Antibody substitutions against a HicA family toxin

The target is a bacterial type II toxin-antitoxin system HicA family toxin: MKLPRDLGGVELARLLCKHFGYRQVNQEGSHMILQTDAPRSHRLSVPAHPVLRPGTLNAILRAVADAKGIAKEDILRHL

The starting antibody Fv, numbered sequentially along each chain, is: VH: QVQLQESGAEVMKPGASVKISCKATGYTFIDAAMEWMKQRPGGGLEYIGEIYPRDGKTYYNEKFKGKATFTADTSSNTAYMQLSSLTSEDSAVYYCARARYVTDYWGQGTTLTVSS VL: DIELTQSPATLSVTPGDSVSLSCRASQSIFTVLHWYQQKSHEPPRLLIKYASILMSGIPSRFSGSGSGTDFTLSINSVETEDFGMYFCGQPTVEMTTFGGGTKLEIK

Co-folded model of the target and the binder:
Amino acid sequence: MKLPRDLGGVELARLLCKHFGYRQVNQEGSHMILQTDAPRSHRLSVPAHPVLRPGTLNAILRAVADAKGIAKEDILRHL
Amino acid sequence: QVQLQESGAEVMKPGASVKISCKATGYTFIDAAMEWMKQRPGGGLEYIGEIYPRDGKTYYNEKFKGKATFTADTSSNTAYMQLSSLTSEDSAVYYCARARYVTDYWGQGTTLTVSS
Amino acid sequence: DIELTQSPATLSVTPGDSVSLSCRASQSIFTVLHWYQQKSHEPPRLLIKYASILMSGIPSRFSGSGSGTDFTLSINSVETEDFGMYFCGQPTVEMTTFGGGTKLEIK
């Protein structure tokens, strides 16, 4: 699956909050701290870089996919 | 080239409903969100909300919940916004805009006048 | 909601002048602030994304800077085609908001 090369951290965080049940609970330096309570509690740090490096993006997508019990492709569909 | 063509100006009476359309060309309709904005005389811009045509999911600014309803028709590449229970406060120019991460292309605007 | 405060409300200038327009956010939005130009009877046009990235086709006399809460759009040597309204907008995690705008007008 092809990762977007032009996605920023704030846009990813916005998508996760709007579509995947996260909310921002804090900000630590250049990172947004997101939380979800369903299906279980999961806390995620997303850097606010204008363009996310592919490794960072992939790691975040895998963490969300694992926490939500979905495929990474289900998230990429909204990007 | 991306183009968003909105439906024509509307003159409506208080209490009525109106449906504004936004036809998208020049990109794959389901690859971007379609946002809606309101601009009143005096120039202020307000975000109403957005629809994701791929799955029909919507997000509304709290100020417009119950006022605006979004739909999208992927067979015609057209997004719709319905405004209900119109009052004079709804008189404004309404824009659709494409957002693939950044809001980059706007329709020409639809002028709505609500008068008794 | 994140409020964006633009100042001044109106800038009256002569072509050739250089100007700066301010946009301040009520809380940090990192660098995620976009600048739009709106000429009379036209929709907004995206000029600058992410505070400082100039969109293709926008003249190099436009530039942007800032991060956190304090942002500036600069126009070096204003041309007659530049008069109109300028808005900042931010699409952060909760909701998109716009500044009230700055009118750039001929003196």

All structures and changes in binding here are predictions, not measurements.

1. Q: What does light-chain F30T+T96E do to the starting design? A: It is predicted to be severely damaging. F30, in CDR-L1, lies against target V10, Q27, S30, M32 and A48, while T96, in CDR-L3, hydrogen-bonds to target R14. Threonine is probably too small to replace the ring, and a glutamate may crowd R14 despite its complementary charge. The variant cannot be placed reliably, so the starting design remains the current lead.

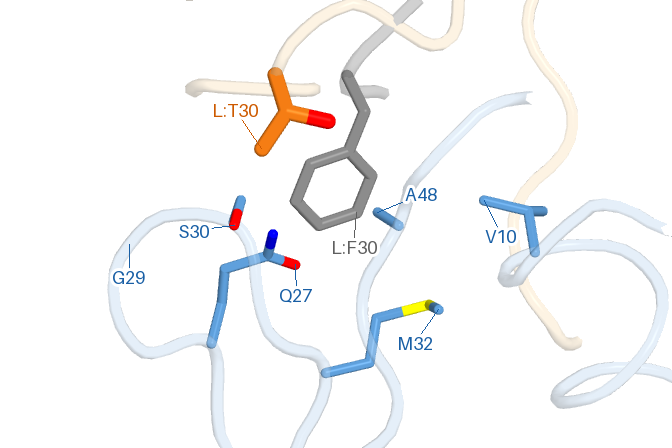
Light-chain F30T is shown near target V10, Q27, M32 and A48, with the old side chain gray, the new one orange and target residues blue. Only one of the repeated predictions is pictured each time, with dashes for its possible hydrogen bonds; the text follows the consensus of the predictions, so the two can differ.

2. Q: How does heavy-chain D55N+Y101F with light-chain F30Y fare? A: It underperforms badly in silico. D55, in CDR-H2, hydrogen-bonds to target H78, and Y101, in CDR-H3, rests on target D6, L7, E11 and L79. The substitutions look mild: one charge removed, one hydroxyl removed and another added. Yet no dependable binding arrangement emerges, and the old contacts do not reveal why.

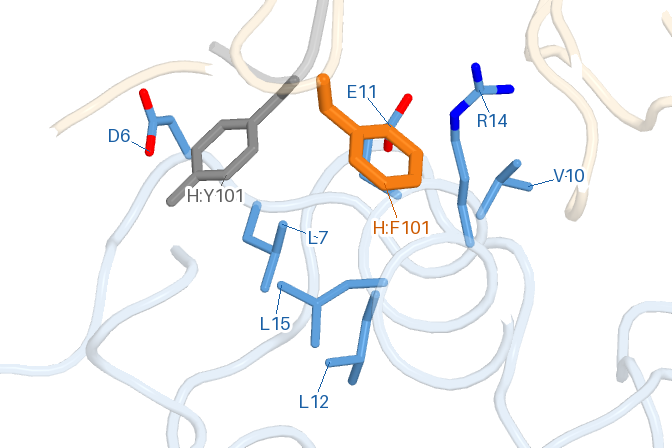
Heavy-chain Y101F, with the variant laid onto the earlier pose, is shown near target D6, L7 and E11.

3. Q: What follows from light-chain F30L+T92V? A: The variant is predicted to bind far worse. Leucine keeps position 30 hydrophobic but lacks a flat ring. T92, in CDR-L3, touches target V10 and hydrogen-bonds through its backbone to target R14. Valine has the same backbone but no hydroxyl, which might alter the loop's shape. With the variant's position uncertain, neither explanation can be checked.

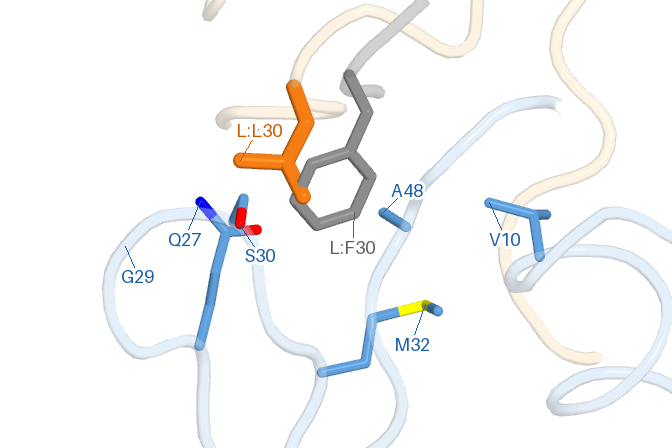
Light-chain F30L is shown near target V10, Q27, M32 and A48.

4. Q: What happens with heavy-chain K57S+Y59Q and light-chain P91Q? A: This design is less likely to bind, by the model. In CDR-H2, K57 leans on target H19 and Y59 on target K18, while the backbone of P91, in CDR-L3, hydrogen-bonds to target R14. Smaller side chains may cover this target helix poorly, and losing proline may loosen the loop. The new contacts cannot be established.

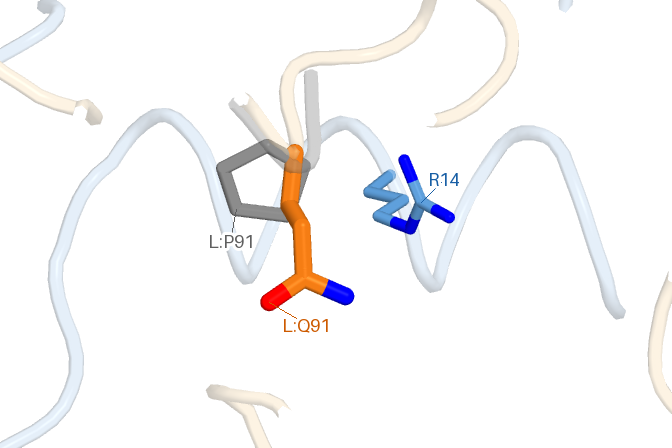
Light-chain P91Q is shown beside target R14.

5. Q: How does heavy-chain Y101V with light-chain S28A compare? A: It underperforms in silico. Tyrosine spans target D6, L7, E11 and L79, but valine reaches only E11. Light-chain F30 also loses target V10. Position 28, in CDR-L1, only grazes target Q27 as either residue, so the shortened side chain at 101 is the likelier cause.

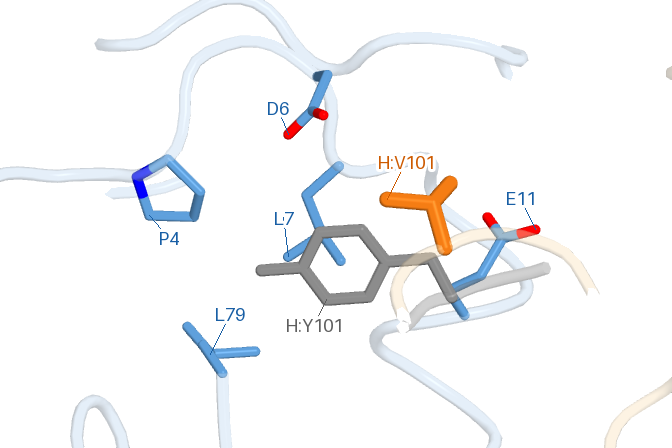
Heavy-chain Y101V is shown near target D6, L7, E11 and L79.

6. Q: What is the effect of heavy-chain K57L with light-chain Y50P+V93Q? A: The set is predicted to be highly damaging. Y50, in CDR-L2, hydrogen-bonds to target E11 and touches target P50, a reach that proline lacks. V93, in CDR-L3, nestles against target A13, R14 and Q24, where a longer, polar glutamine may fit poorly. Leucine also replaces the lysine beside target H19. The model finds no convincing placement, and blame cannot be divided.

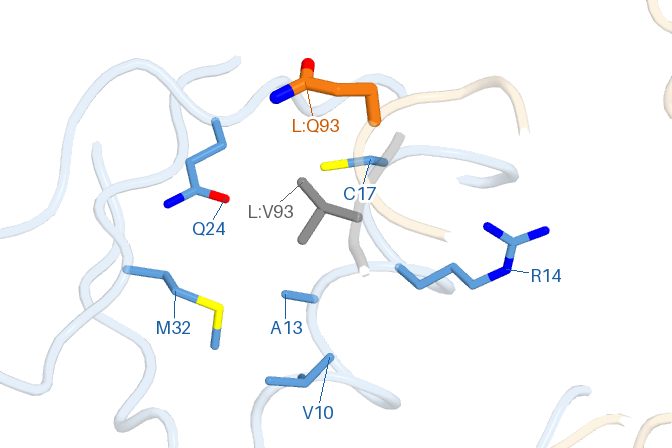
Light-chain V93Q is shown near target A13, R14 and Q24.

7. Q: What comes of heavy-chain R100K+Y101R with light-chain T31N? A: The variant is predicted to bind better and becomes the current lead. In CDR-H3, position 100 gives up its salt bridge to target D6 and just brushes target L79. R101 takes over, forming salt bridges with both target D6 and E11, hydrogen-bonding to the D6 backbone and lying along target L7. Position 31, in CDR-L1, stays marginal to target P50, which light-chain Y50 no longer touches. Arginine's fit to the acidic patch plausibly explains the gain, though it is not tested alone.

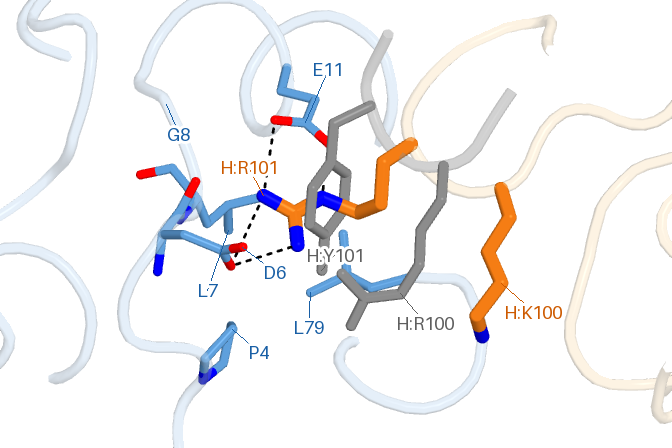
Heavy-chain R100K+Y101R is shown near target D6, L7, E11 and L79.

8. Q: Where does heavy-chain R54K with light-chain F30V+P91V leave the design? A: It is predicted to bind worse than the current lead. R54, in CDR-H2, lies against target R77 and hydrogen-bonds to its backbone despite their like charges; lysine hardly reaches it. V30 keeps target A48 and gains P50 but loses V10, Q27 and M32. Position 91 still touches target R14. New contacts from light-chain N31 to target P50 and from the light-chain M95 backbone to R14 apparently do not compensate.

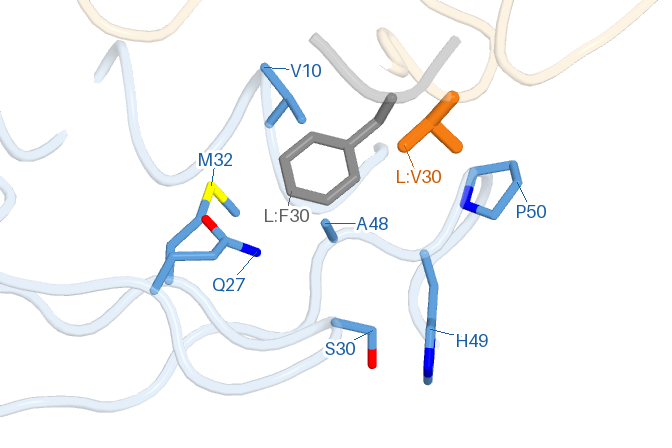
Light-chain F30V is shown near target V10, Q27, M32, A48 and P50.

9. Q: How does the current lead respond to heavy-chain Y52E+R101W and light-chain F30K? A: It becomes far less likely to bind, by the model, and its placement is unresolved. Y52, in CDR-H2, touches target H19 and H78 and hydrogen-bonds to the target R77 backbone. Both it and F30 trade a ring for a charge, which may be costly to bury. Tryptophan cannot reproduce the salt bridges of R101 to target D6 and E11.

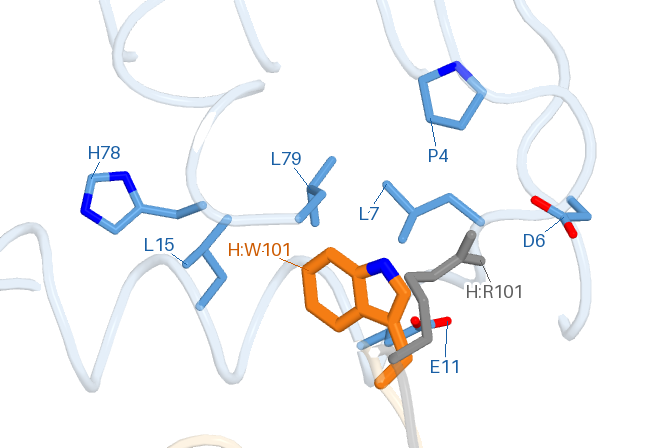
Heavy-chain R101W, with the variant laid onto the earlier pose, is shown near target D6, L7 and E11.

10. Q: What does light-chain Y50F+E94Q bring? A: The pair is predicted to be advantageous and is carried forward. F50 loses the hydrogen bond to target E11 but rests its ring against that residue. Heavy-chain R101 sits less snugly on E11 while keeping its salt bridge, which may make the tyrosine hydroxyl dispensable. In CDR-L3, E94 only skims target K18 and Q24, whereas Q94 hydrogen-bonds through its backbone to target R14. Either substitution could supply the gain.

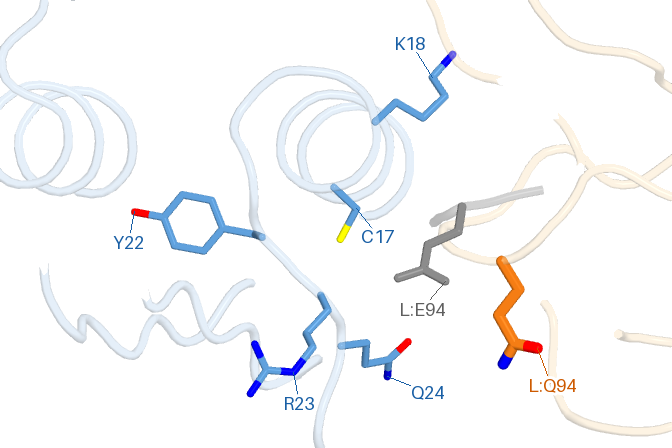
Light-chain E94Q is shown near target C17, K18 and Q24.

11. Q: What results from heavy-chain R101Y with light-chain N31K? A: The variant underperforms severely in silico. Tyrosine is the original residue at 101, but position 100 no longer holds the arginine that paired with target D6, so the acidic patch may be left without a partner. Lysine also replaces N31, which now touches target P50. No trustworthy complex is available to confirm either effect.

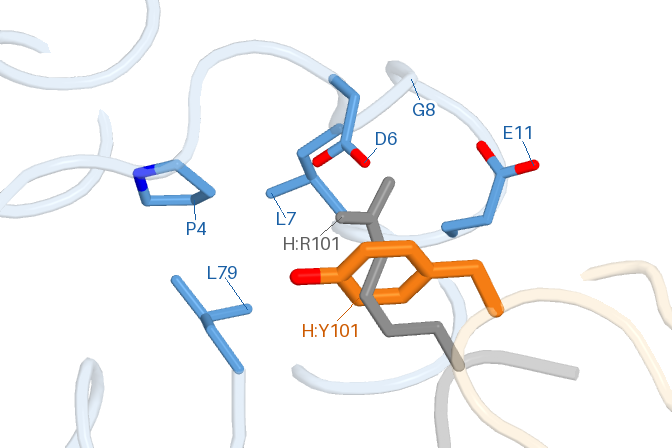
Heavy-chain R101Y is shown near target D6, L7, E11 and L79.

12. Q: How does heavy-chain D104N with light-chain P91F perform? A: It outperforms the current lead in silico and replaces it. Position 104, in CDR-H3, has no consistent target contact before or after. Position 91 still lies against target R14, while heavy-chain E50, in CDR-H2, loses its salt bridge to that arginine. An aromatic face can suit arginine, and one less negative charge could help indirectly, but the contacts do not clearly explain the gain.

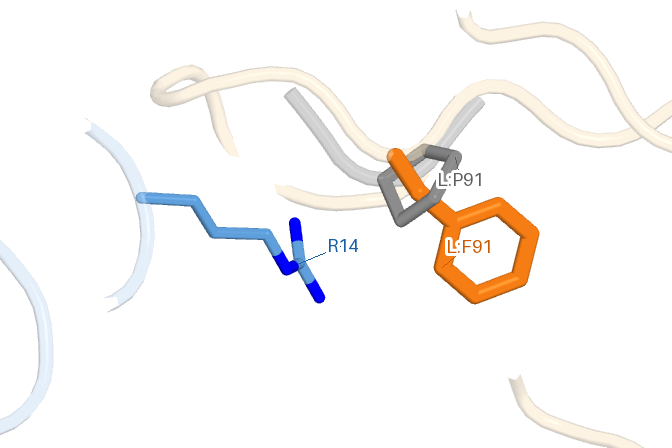
Light-chain P91F is shown beside target R14.

13. Q: What is the outcome of heavy-chain Y59F+R101K? A: The design is predicted to bind worse. F59 still touches target K18. K101 keeps the salt bridge to target D6 but loses E11, L7, L79 and the hydrogen bond to the D6 backbone, suggesting that arginine's broad head matters as well as its charge. Elsewhere in the heavy chain, Y47 and E50 lose their bonds to K18, and K100 loses its hydrogen bond to the L79 backbone. Heavy-chain E50 regains target R14 and R54 picks up target H78, apparently too little in return.

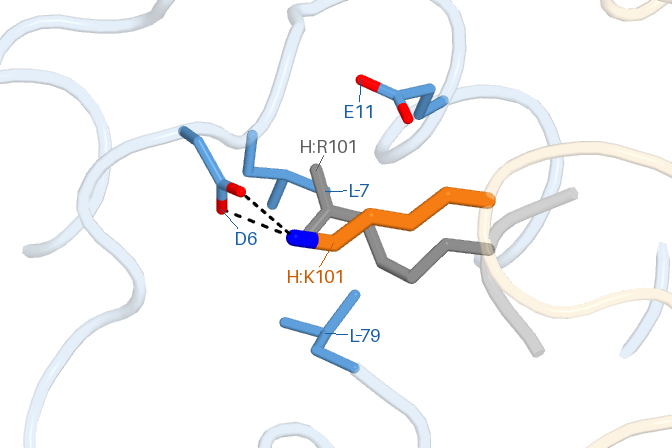
Heavy-chain R101K is shown near target D6, L7, E11 and L79.

14. Q: What happens under heavy-chain Y52N+D55N with light-chain F91Y? A: The combination is predicted to be very damaging. Y52 now covers target L15 and H19, whereas N52 only brushes target H78. N55 loses the hydrogen bond that D55 makes to H19, and heavy-chain K57 leaves H19 too. Y91 stays against target R14, so the likelier cause is CDR-H2 losing its hold around H19.

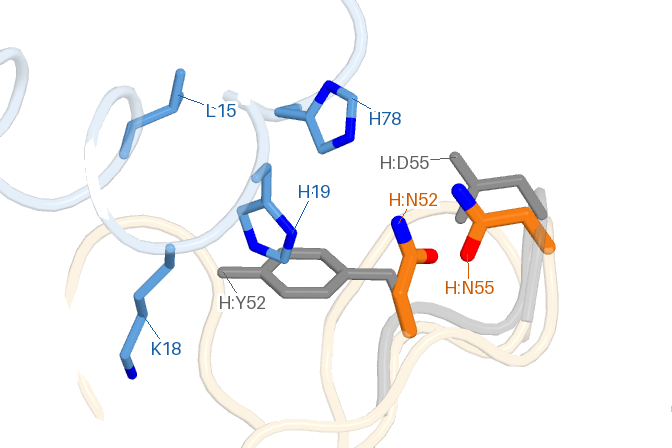
Heavy-chain Y52N+D55N is shown near target L15, K18, H19 and H78.

15. Q: How does heavy-chain R54A+D55W with light-chain F30H turn out? A: It is less likely to bind, by the model. A54 removes both the like-charge pairing and the contact with target R77, leaving a faint touch on H78. W55 trades a hydrogen bond for packing against target H19, F20 and D74. H30 keeps target V10 but loses Q27 and A48. Light-chain V93 also loses target C17 and Q24, and heavy-chain K100 its bond to target L79. These losses seem to outweigh the tryptophan's new surface and a restored salt bridge from heavy-chain E50 to target R14.

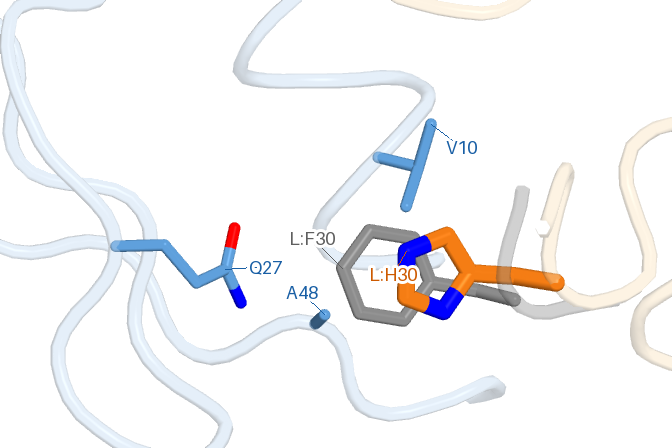
Light-chain F30H is shown near target V10, Q27 and A48.

16. Q: What does heavy-chain R101P with light-chain V32I do? A: It is predicted to bind much worse. Proline cannot form arginine's salt bridges to target D6 and E11, and it may distort CDR-H3. V32, in CDR-L1, touches target V10, where the larger isoleucine could be crowded. The model cannot settle on a complex, so both reasons remain conjecture.

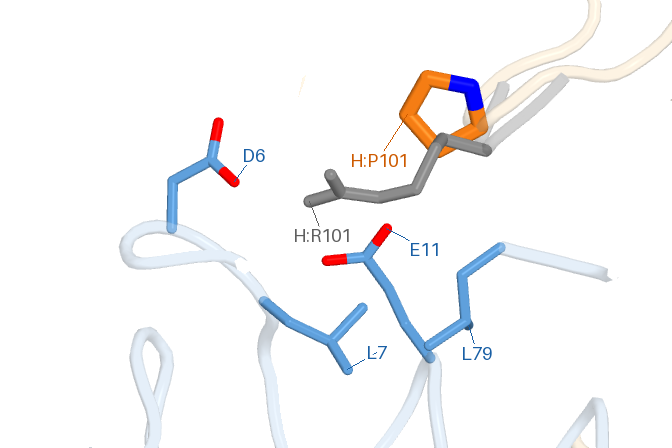
Heavy-chain R101P, with the variant laid onto the earlier pose, is shown near target D6, L7, E11 and L79.

17. Q: How does heavy-chain K100Y with light-chain T96W compare? A: It underperforms heavily in silico. K100 touches target L79 and hydrogen-bonds to its backbone, while Y100 merely grazes target D6. W96 lies against target R14 but loses threonine's hydrogen bond. The antibody shifts, separating heavy-chain R101 from target L7 and light-chain F30 from target V10. The added bulk probably does not fit.

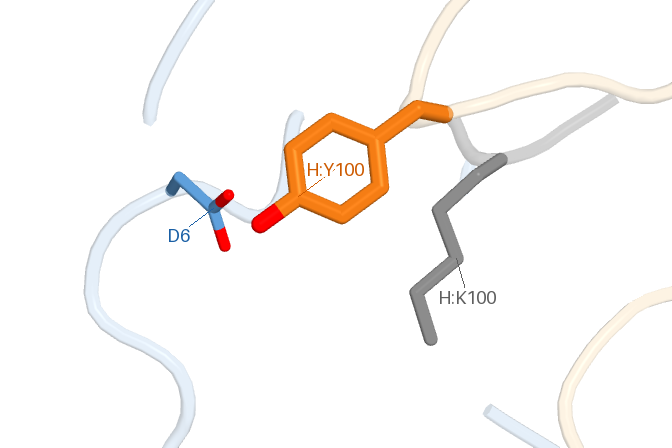
Heavy-chain K100Y, with the old binder laid onto the new pose, is shown near target D6.

The best design comes from round 12 and is predicted to bind far better than the start. It carries heavy-chain R100K+Y101R+D104N and light-chain T31N+Y50F+P91F+E94Q: VH: QVQLQESGAEVMKPGASVKISCKATGYTFIDAAMEWMKQRPGGGLEYIGEIYPRDGKTYYNEKFKGKATFTADTSSNTAYMQLSSLTSEDSAVYYCARAKRVTNYWGQGTTLTVSS VL: DIELTQSPATLSVTPGDSVSLSCRASQSIFNVLHWYQQKSHEPPRLLIKFASILMSGIPSRFSGSGSGTDFTLSINSVETEDFGMYFCGQFTVQMTTFGGGTKLEIK

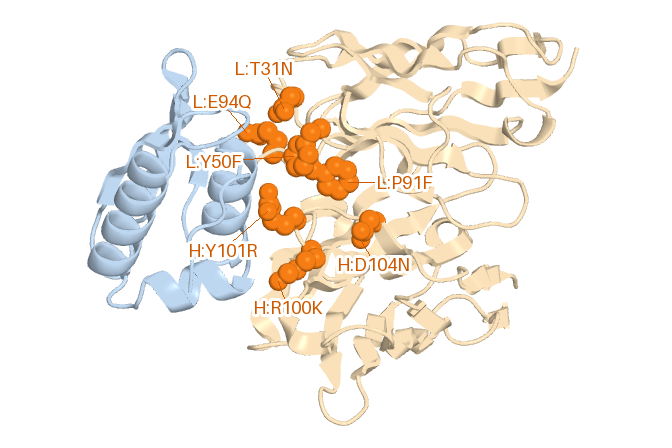
The whole final complex is shown with the target pale blue, the binder pale orange and the side chains that differ from the start as orange spheres.

What does this target want from a binder? The predictions favor arginine at heavy-chain 101, spanning target D6 and E11, with lysine at 100 reaching target L79 and light-chain F50 resting on E11. They favor surrounding target R14 with the acidic heavy-chain E35, the aromatic light-chain F91, and hydrogen bonds from light-chain T96 and the T92 backbone. Target K18 is held by heavy-chain Y47, E50 and Y59, and target H19 by the ring of heavy-chain Y52 and the polar D55 and K57. Around target V10 and A13, they favor keeping light-chain F30 and the compact V32 and V93.

The predictions argue against replacing light-chain F30 or heavy-chain R101, even with similar residues, against removing the ring at heavy-chain 52, and against adding bulk at heavy-chain 100 together with light-chain 96. Because every round combines substitutions, each single-position preference remains an inference.